User: The target is the hydrogenase maturation factor HypA from Planctomycetota.

Target sequence: MHELSIALNVLDIAEQTMNEHPESELVAIHIRLGPMSGVVCEALESAFTIARQQTLYPEVELVIEETQLLIDCPQCRKHQMAISINDLRCRTCGTISGKIVGGRELEIAALEVRDEQLDDTLSRSTDADSKTE

Starting nanobody, numbered sequentially like the target: QVQLVESGGGLVQAGASLRLSCAASGSLIFIADAIMGWYRQAPGKQRELVAAISNDGSSTNYADSVKGRFTISRDRAKNMVYLQMNSLKPEDTAVYYCNFRGILRGEELESWGQGTQVTVSS

In silico complex, binder last:
Amino acid sequence: MHELSIALNVLDIAEQTMNEHPESELVAIHIRLGPMSGVVCEALESAFTIARQQTLYPEVELVIEETQLLIDCPQCRKHQMAISINDLRCRTCGTISGKIVGGRELEIAALEVRDEQLDDTLSRSTDADSKTE
Amino acid sequence: QVQLVESGGGLVQAGASLRLSCAASGSLIFIADAIMGWYRQAPGKQRELVAAISNDGSSTNYADSVKGRFTISRDRAKNMVYLQMNSLKPEDTAVYYCNFRGILRGEELESWGQGTQVTVSS
């Protein structure tokens, strides 16, 4: 499955990056995903859930920013949304543009990490950020 | 190192609304348990907390002077924090700063934005 291969590759890159942070836990992987990427968001989420079970971080979250399809509109002289992936007319003025400037993203944007020492009972007994203050 | 860029400030009349935005970028590694927030500083006064929010949006904190009027929110996917400011008063006039705080490897990490001016005329 196309999305499964992408999910496995994303997880492999994240695990390799985490080798440089051995005292940290990987919490989430952020990706940017455009409408022109050829990847279906829900299919990637499903594939990721399966793929992460084979990794050092079986509970890692996938956080997806779905980007917009942007064109360089010659009439408006700025970046505008297109009507759709099948209709590259400017949504504002209707001018046809062949220059896509956003919407092809398929990339890791960030990794969220935390210290593995979060279960230190002495540190947690102080209620530093507790609502019971 | 996390970089913070504020936007959305301006000059408005009392009773109006503004929405401030803070974009976090510049680092592949973000701290999952970080707290982000907004501070403000009026001329001749100390910088004060306005609102803070946890990364997952589950915990918020507001200064008493803004409760009920301001709402902090977060878009985790876009790494954005927002401050919706309603029913603005002249005393809300200040430079508003975005703040990031987190702990990684036992080290406290903190970043500030450059600030955005909010001016409320009577």

Expert: Every structure and effect described here comes from computational prediction rather than measurement.

User: Binder F30 makes backbone hydrogen bonds with target L111 and V113, and binder R105 makes one to target D115. Is F30V/R105G likely to hurt the interaction?

Expert: No, it is predicted to help, and this becomes the working design. Those bonds survive, and V30 also rests against target E112. The pose shifts, costing binder I29 its contact with target L111 and binder L104 its packing on target V113. Valine may suit this strand-like pairing, but neither substitution can be credited alone.

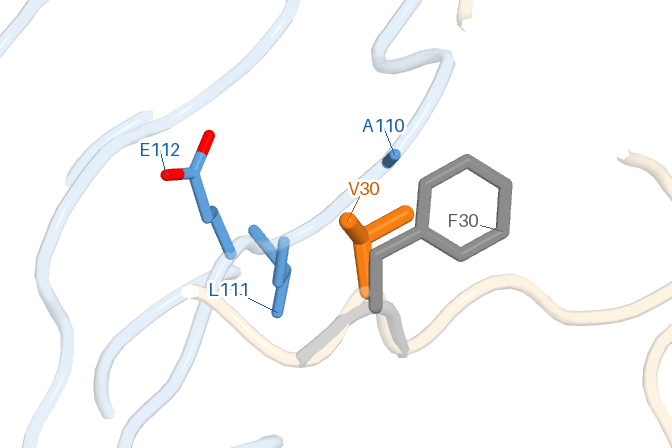
F30V beside target A110, L111 and E112, with the old side chain gray, the new one orange and target residues blue. In every panel, a dashed line is a polar contact in that particular model; the text counts only contacts that most of the models share.

User: Binder I29 touches target H21 and V113. Binder A32 touches target V27 and E112 and bonds to the V113 backbone. Does I29L/A32I help or hurt?

Expert: It hurts badly in the prediction, leaving no reliable pose. Isoleucine may be too bulky at 32, though either change could be responsible.

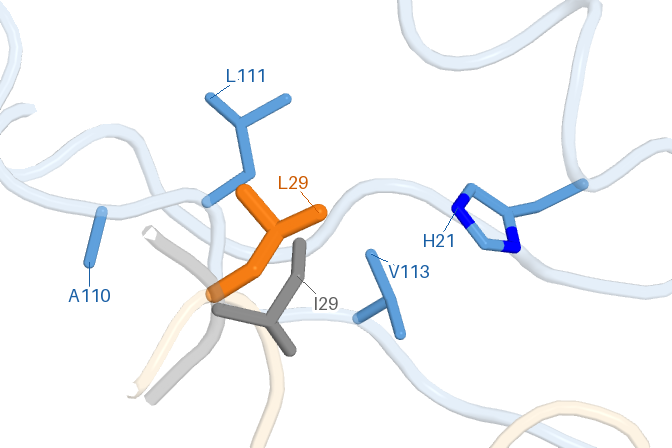
I29L near target H21, L111 and V113.

User: Binder D33 lies against target R114, and binder G105 bonds through its backbone to target D115. Is D33G/G105E a downgrade?

Expert: Yes, a large predicted downgrade, with no dependable placement. Glycine may loosen CDR1, or glutamate may be repelled by target D115.

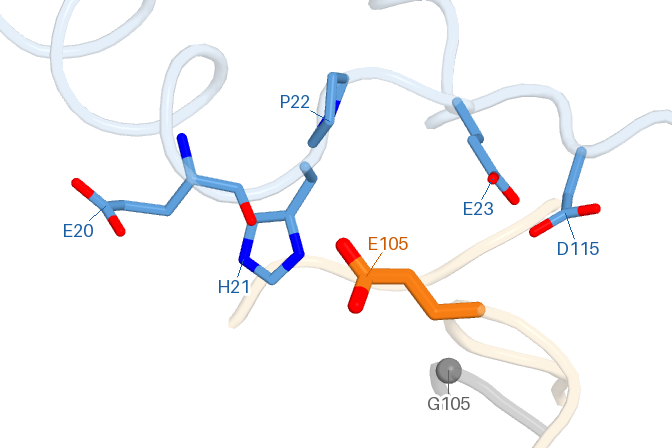
G105E near target E20, E23 and D115.

User: Binder L104 only grazes target S24, V113 and D115, next to the G105 bond. Would L104Y/G105Y weaken the interaction?

Expert: Yes, it probably weakens it greatly. No convincing pose emerges, perhaps because two adjacent aromatic rings crowd this part of CDR3.

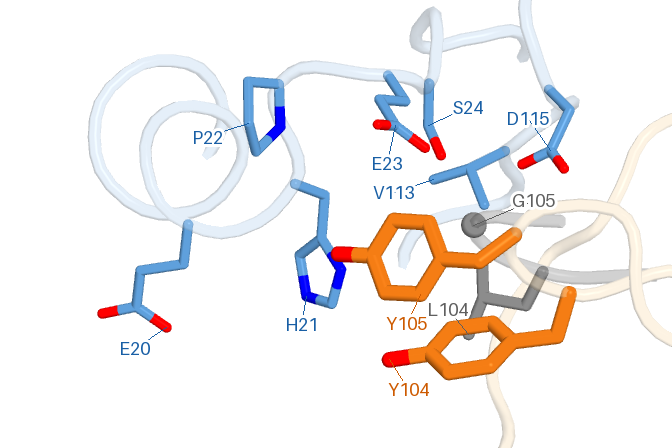
L104Y/G105Y overlaid on the earlier pose, near target H21, S24 and D115.

User: What about A32W/L104F, replacing the binder alanine against target V27 and E112 and the loosely touching leucine? Help or hurt?

Expert: It is predicted to hurt severely. W32 adds target R114 to its contacts, and F104 meets target H21 and V113. The pose shifts: binder I29 trades target H21 for L111, and binder R101 and I103 reach target S125 and L118. The added bulk may displace a better fit despite these new contacts.

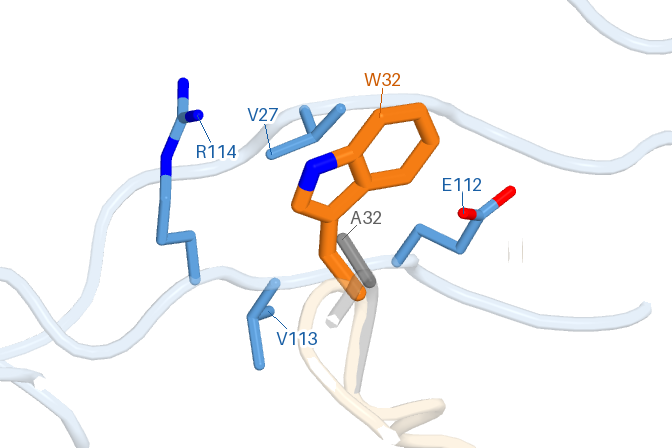
A32W near target V27, E112 and R114, with the old binder overlaid on the new pose.

User: Binder N55 hydrogen-bonds to target E112, and the binder G106 backbone to target D115. Is N55S/G106P a step down?

Expert: Yes, a steep one in the model, which cannot place the binder confidently. Serine may be too short to reach, and proline restricts the loop and lacks a backbone NH.

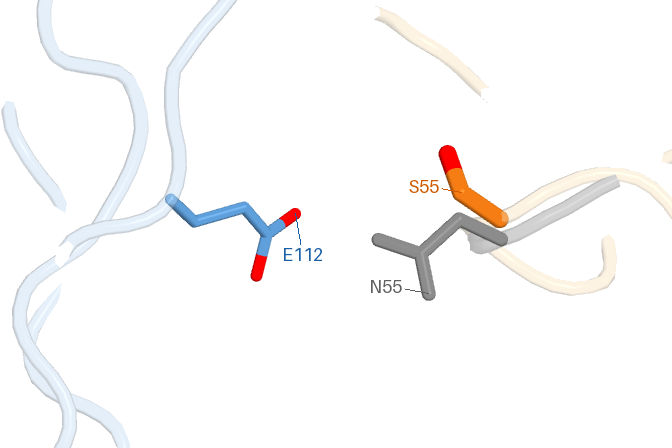
N55S overlaid on the earlier pose, near target E112.

User: Binder L28 touches target A110 and bonds to the L111 backbone, while binder I29 contacts target H21 and V113. Is L28V/I29L likely to do harm?

Expert: No, the interaction probably stays the same, so the working design stands. V28 loses target A110 but retains the bond, and L29 keeps both contacts. Leucine seems tolerated at 29, which points to A32I as the earlier problem.

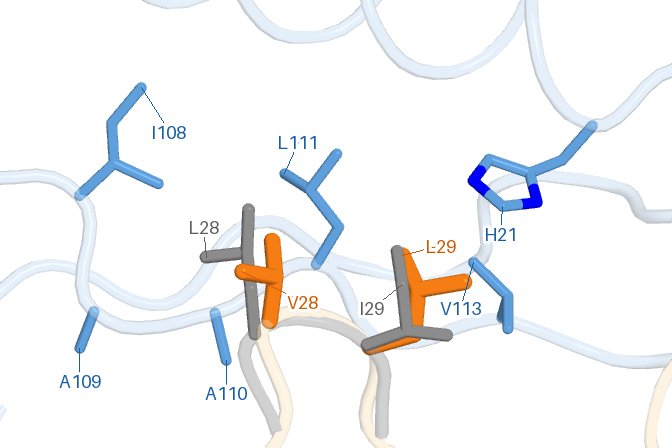
L28V/I29L beside target H21, A110, L111 and V113.

User: Binder V30 and A32 both touch target E112, and together they bond to the L111 and V113 backbone. Does V30L/A32P help or hurt?

Expert: It hurts greatly, with no trustworthy pose predicted. Proline plausibly disrupts the backbone pairing, although V30L may contribute.

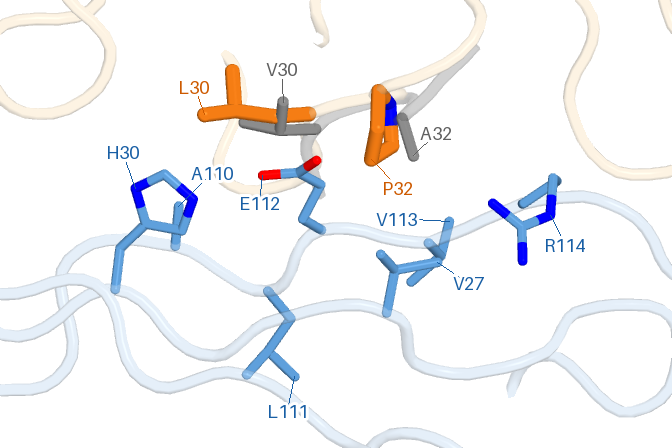
V30L/A32P overlaid on the earlier pose, near target V27, L111, E112 and V113.

User: Is V30M/G106N a downgrade, given that binder V30 pairs with target L111 and V113 and binder G106 bonds to target D115?

Expert: No, essentially a lateral move in the prediction, and it is not kept. M30 retains the pairing and touches target H30, A110 and E112. N106 has no lasting contact, and binder A32 and D33 slip off target V27 and R114. Gains and losses may cancel.

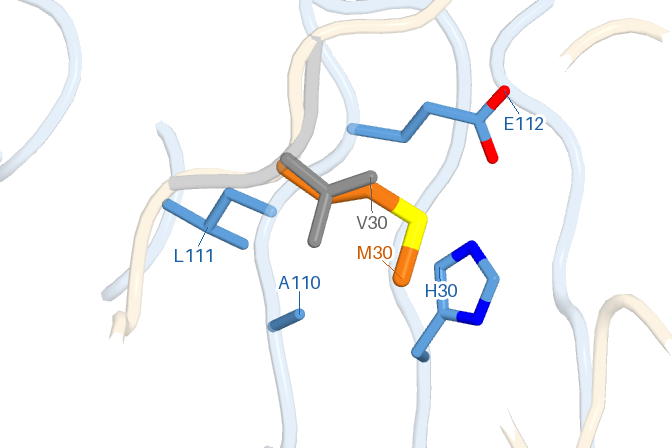
V30M beside target H30, A110 and E112.

User: Would D33W/L104M hurt, replacing the binder's aspartate against target R114 and its leucine brushing target V113?

Expert: Yes, it likely hurts a great deal, and the binder's placement becomes uncertain. Tryptophan may be too large beside target R114, but its effect is not isolated.

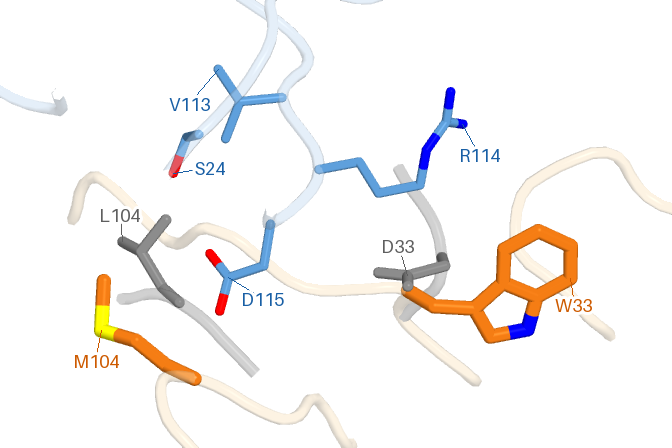
D33W/L104M overlaid on the earlier pose, near target S24, R114 and D115.

User: Binder I31 just skims target V113, and binder G105 bonds to target D115. Is I31R/G105N helpful or harmful?

Expert: Very harmful, according to the model. R31 touches target R114 and forms a salt bridge with D115, while N105 only grazes target E23 and D115. The pose shifts, binder I29 regains target L111, and both CDR3 backbone bonds to D115 disappear. The salt bridge apparently cannot compensate for the rearrangement.

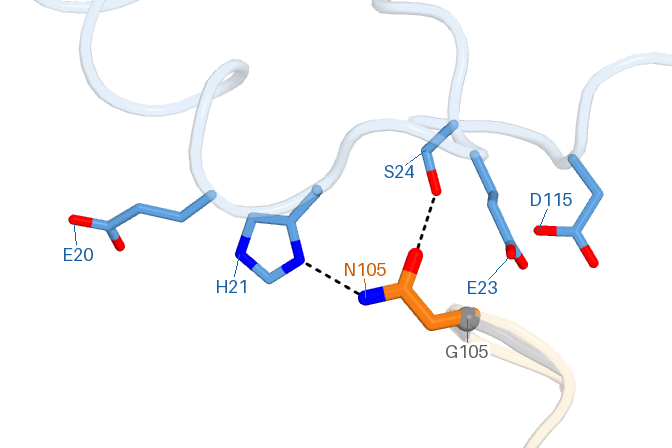
G105N near target E23, S24 and D115, with the old binder overlaid on the new pose.

User: Should L28R/N55R count as a downgrade? The old binder residues contact target A110 and L111, and target E112, respectively.

Expert: Yes, a major predicted downgrade, without a credible pose. Arginine may suit the nonpolar patch at 28 poorly, or be too long at 55.

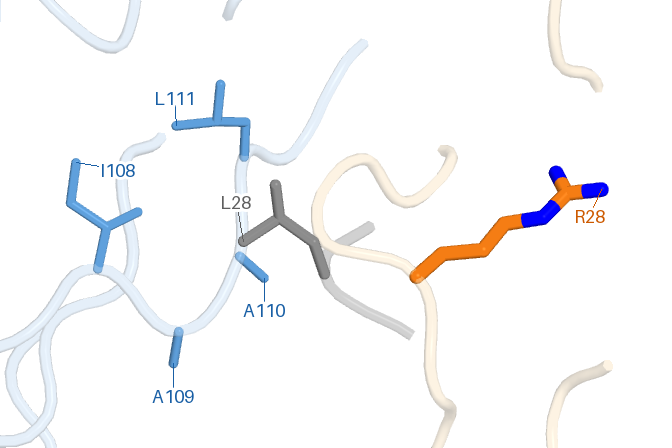
L28R near target I108, A110 and L111.

User: Binder L28 sits on target A110, and binder D33 on target R114. Is L28I/D33S likely to hurt?

Expert: No, the predicted interaction is about the same, and the working design stays. I28 keeps leucine's contacts, and S33 bonds to the target D115 backbone. The pose shifts, separating binder A32 from target V27 and breaking the G106 bond. A negative charge at 33 seems dispensable.

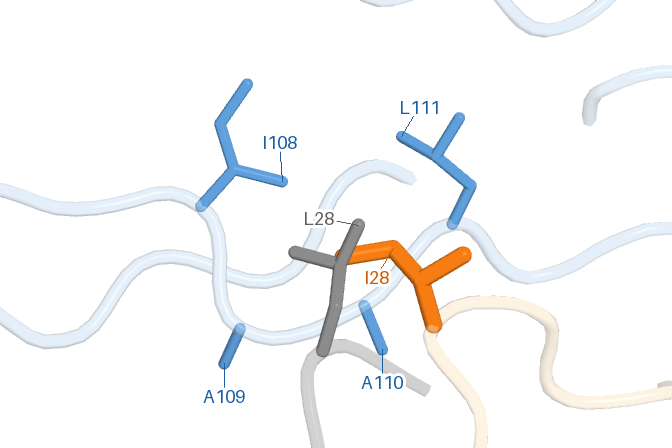
L28I beside target A109, A110 and L111.

User: Binder T60 has no lasting target contact, and binder I103 merely brushes target D115. Does T60E/I103N help or hurt?

Expert: It helps in the prediction and becomes the working design. E60 remains out of steady contact and N103 still only brushes target D115, so the contacts do not explain the gain.

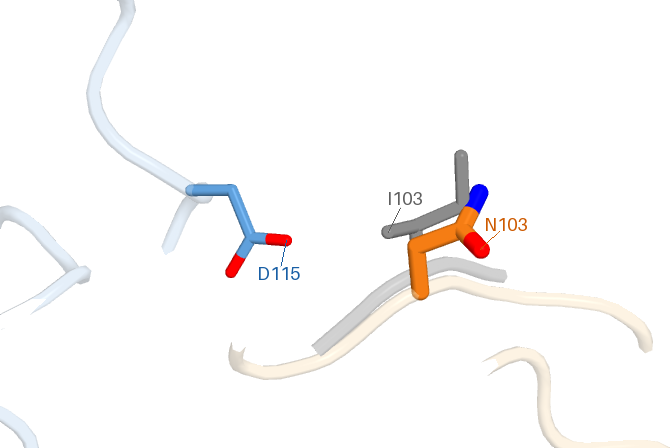
I103N near target D115.

User: Is L28I/D33R a step down, again changing the binder residues against target A110 and R114?

Expert: Yes, a predicted step down. I28 preserves its contacts, but R33 puts a positive charge against target R114. The pose shifts, with the same losses at binder A32 and G106 as before. Since L28I was tolerated alongside serine, repulsion is the likely cause.

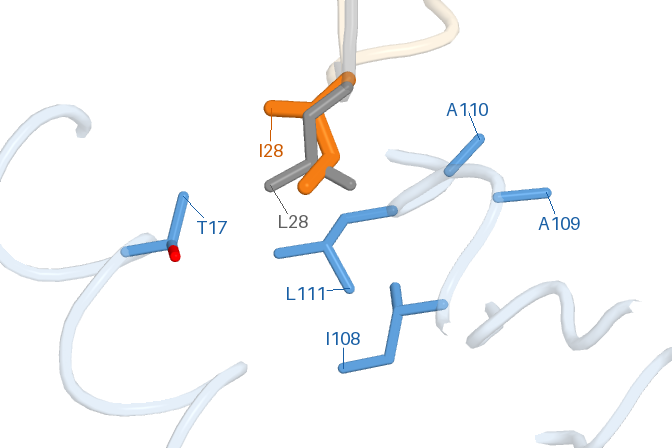
L28I near target I108, A110 and L111, with the old binder overlaid on the new pose.

User: Binder L104 now grazes target H21, S24, V113 and D115, and binder G106 bonds to D115. Would L104I/G106R weaken the interaction?

Expert: Yes, it likely weakens it. I104 meets target R114, but R106 makes no steady contact. The lost bond alone is an incomplete explanation, since other variants tolerate that loss.

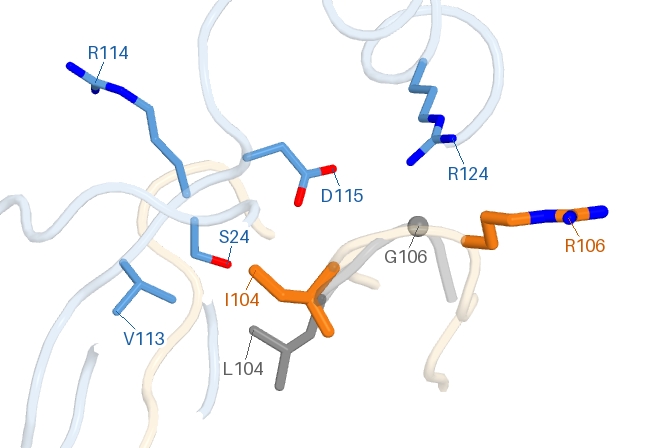
L104I/G106R near target V113, R114 and D115, with the old binder overlaid on the new pose.

User: Does I29K/L104I help or hurt? Binder I29 rests on target H21 and V113, which binder L104 touches only lightly.

Expert: It is expected to hurt severely, with no reliable pose. L104I allowed a pose before, so the likelier cause is lysine's charge in a largely nonpolar contact.

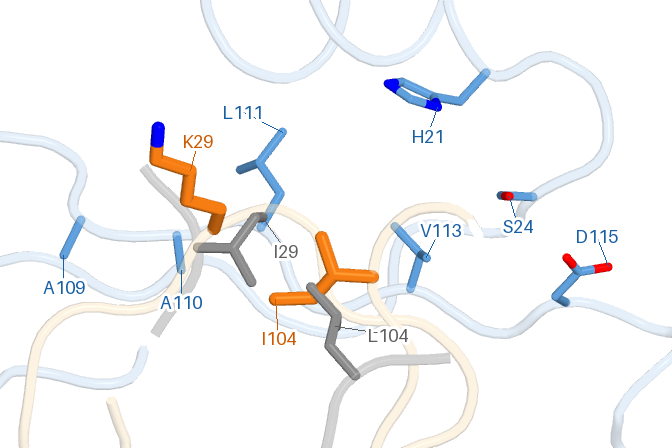
I29K/L104I near target H21, L111 and V113.

User: Is L28F/L104I a downgrade, replacing the binder leucine on target A110 and the one skimming target V113?

Expert: No, the model sees a lateral move, and it is not adopted. F28 keeps its backbone bond and spreads over target I108, A109, A110 and L111. I104 contacts target V113 and R114, while binder G106 loses its bond. Position 28 seems to accept a ring, without a net gain here.

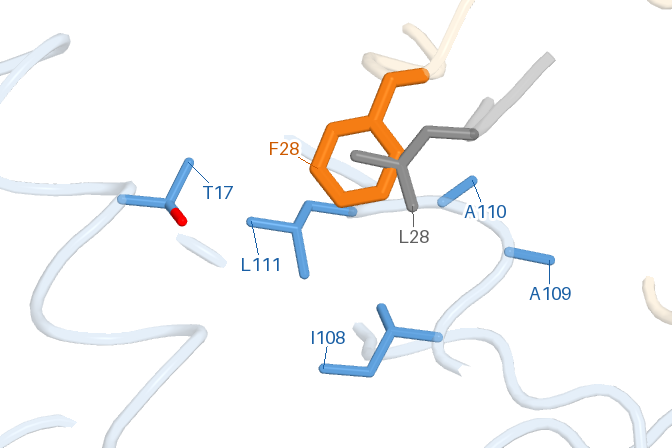
L28F beside target I108, A109, A110 and L111.

User: Which design is best overall?

Expert: The one carrying F30V/T60E/I103N/R105G. It is predicted to be far better than the start, with moderate confidence in its interface.

Final sequence: QVQLVESGGGLVQAGASLRLSCAASGSLIVIADAIMGWYRQAPGKQRELVAAISNDGSSENYADSVKGRFTISRDRAKNMVYLQMNSLKPEDTAVYYCNFRGNLGGEELESWGQGTQVTVSS

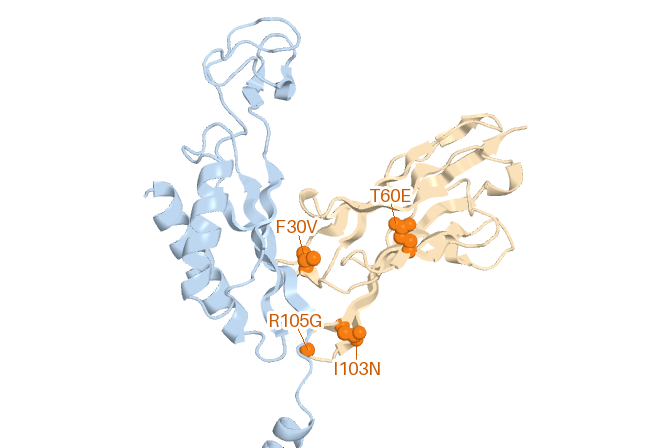
The final complex, with the target pale blue, the binder pale orange and side chains differing from the start as orange spheres.

User: What does this target want from a binder?

Expert: The predictions favor CDR1 pairing along a target strand, with binder positions 28, 30 and 32 bonding to the backbone of target L111 and V113. They favor nonpolar side chains at binder 28, 29 and 30, with some latitude in shape, and alanine at 32, where every replacement tried belongs to a much poorer variant. At 33, aspartate or serine appears suitable.

In CDR3, the best design has glycines at 105 and 106 bonding to target D115. It also carries E60 and N103, whose joint benefit is unexplained. Binder framework R76 forms salt bridges with target E61 and E112 and touches V63, while binder A77 and K78 rest on target E65, though these three positions are untested.

Because the substitutions come in pairs, individual blame is tentative. Still, the predictions disfavor positive charge at binder 28, 29 or 33, bulk or proline at 32, replacing N55, and giving up glycine at 105.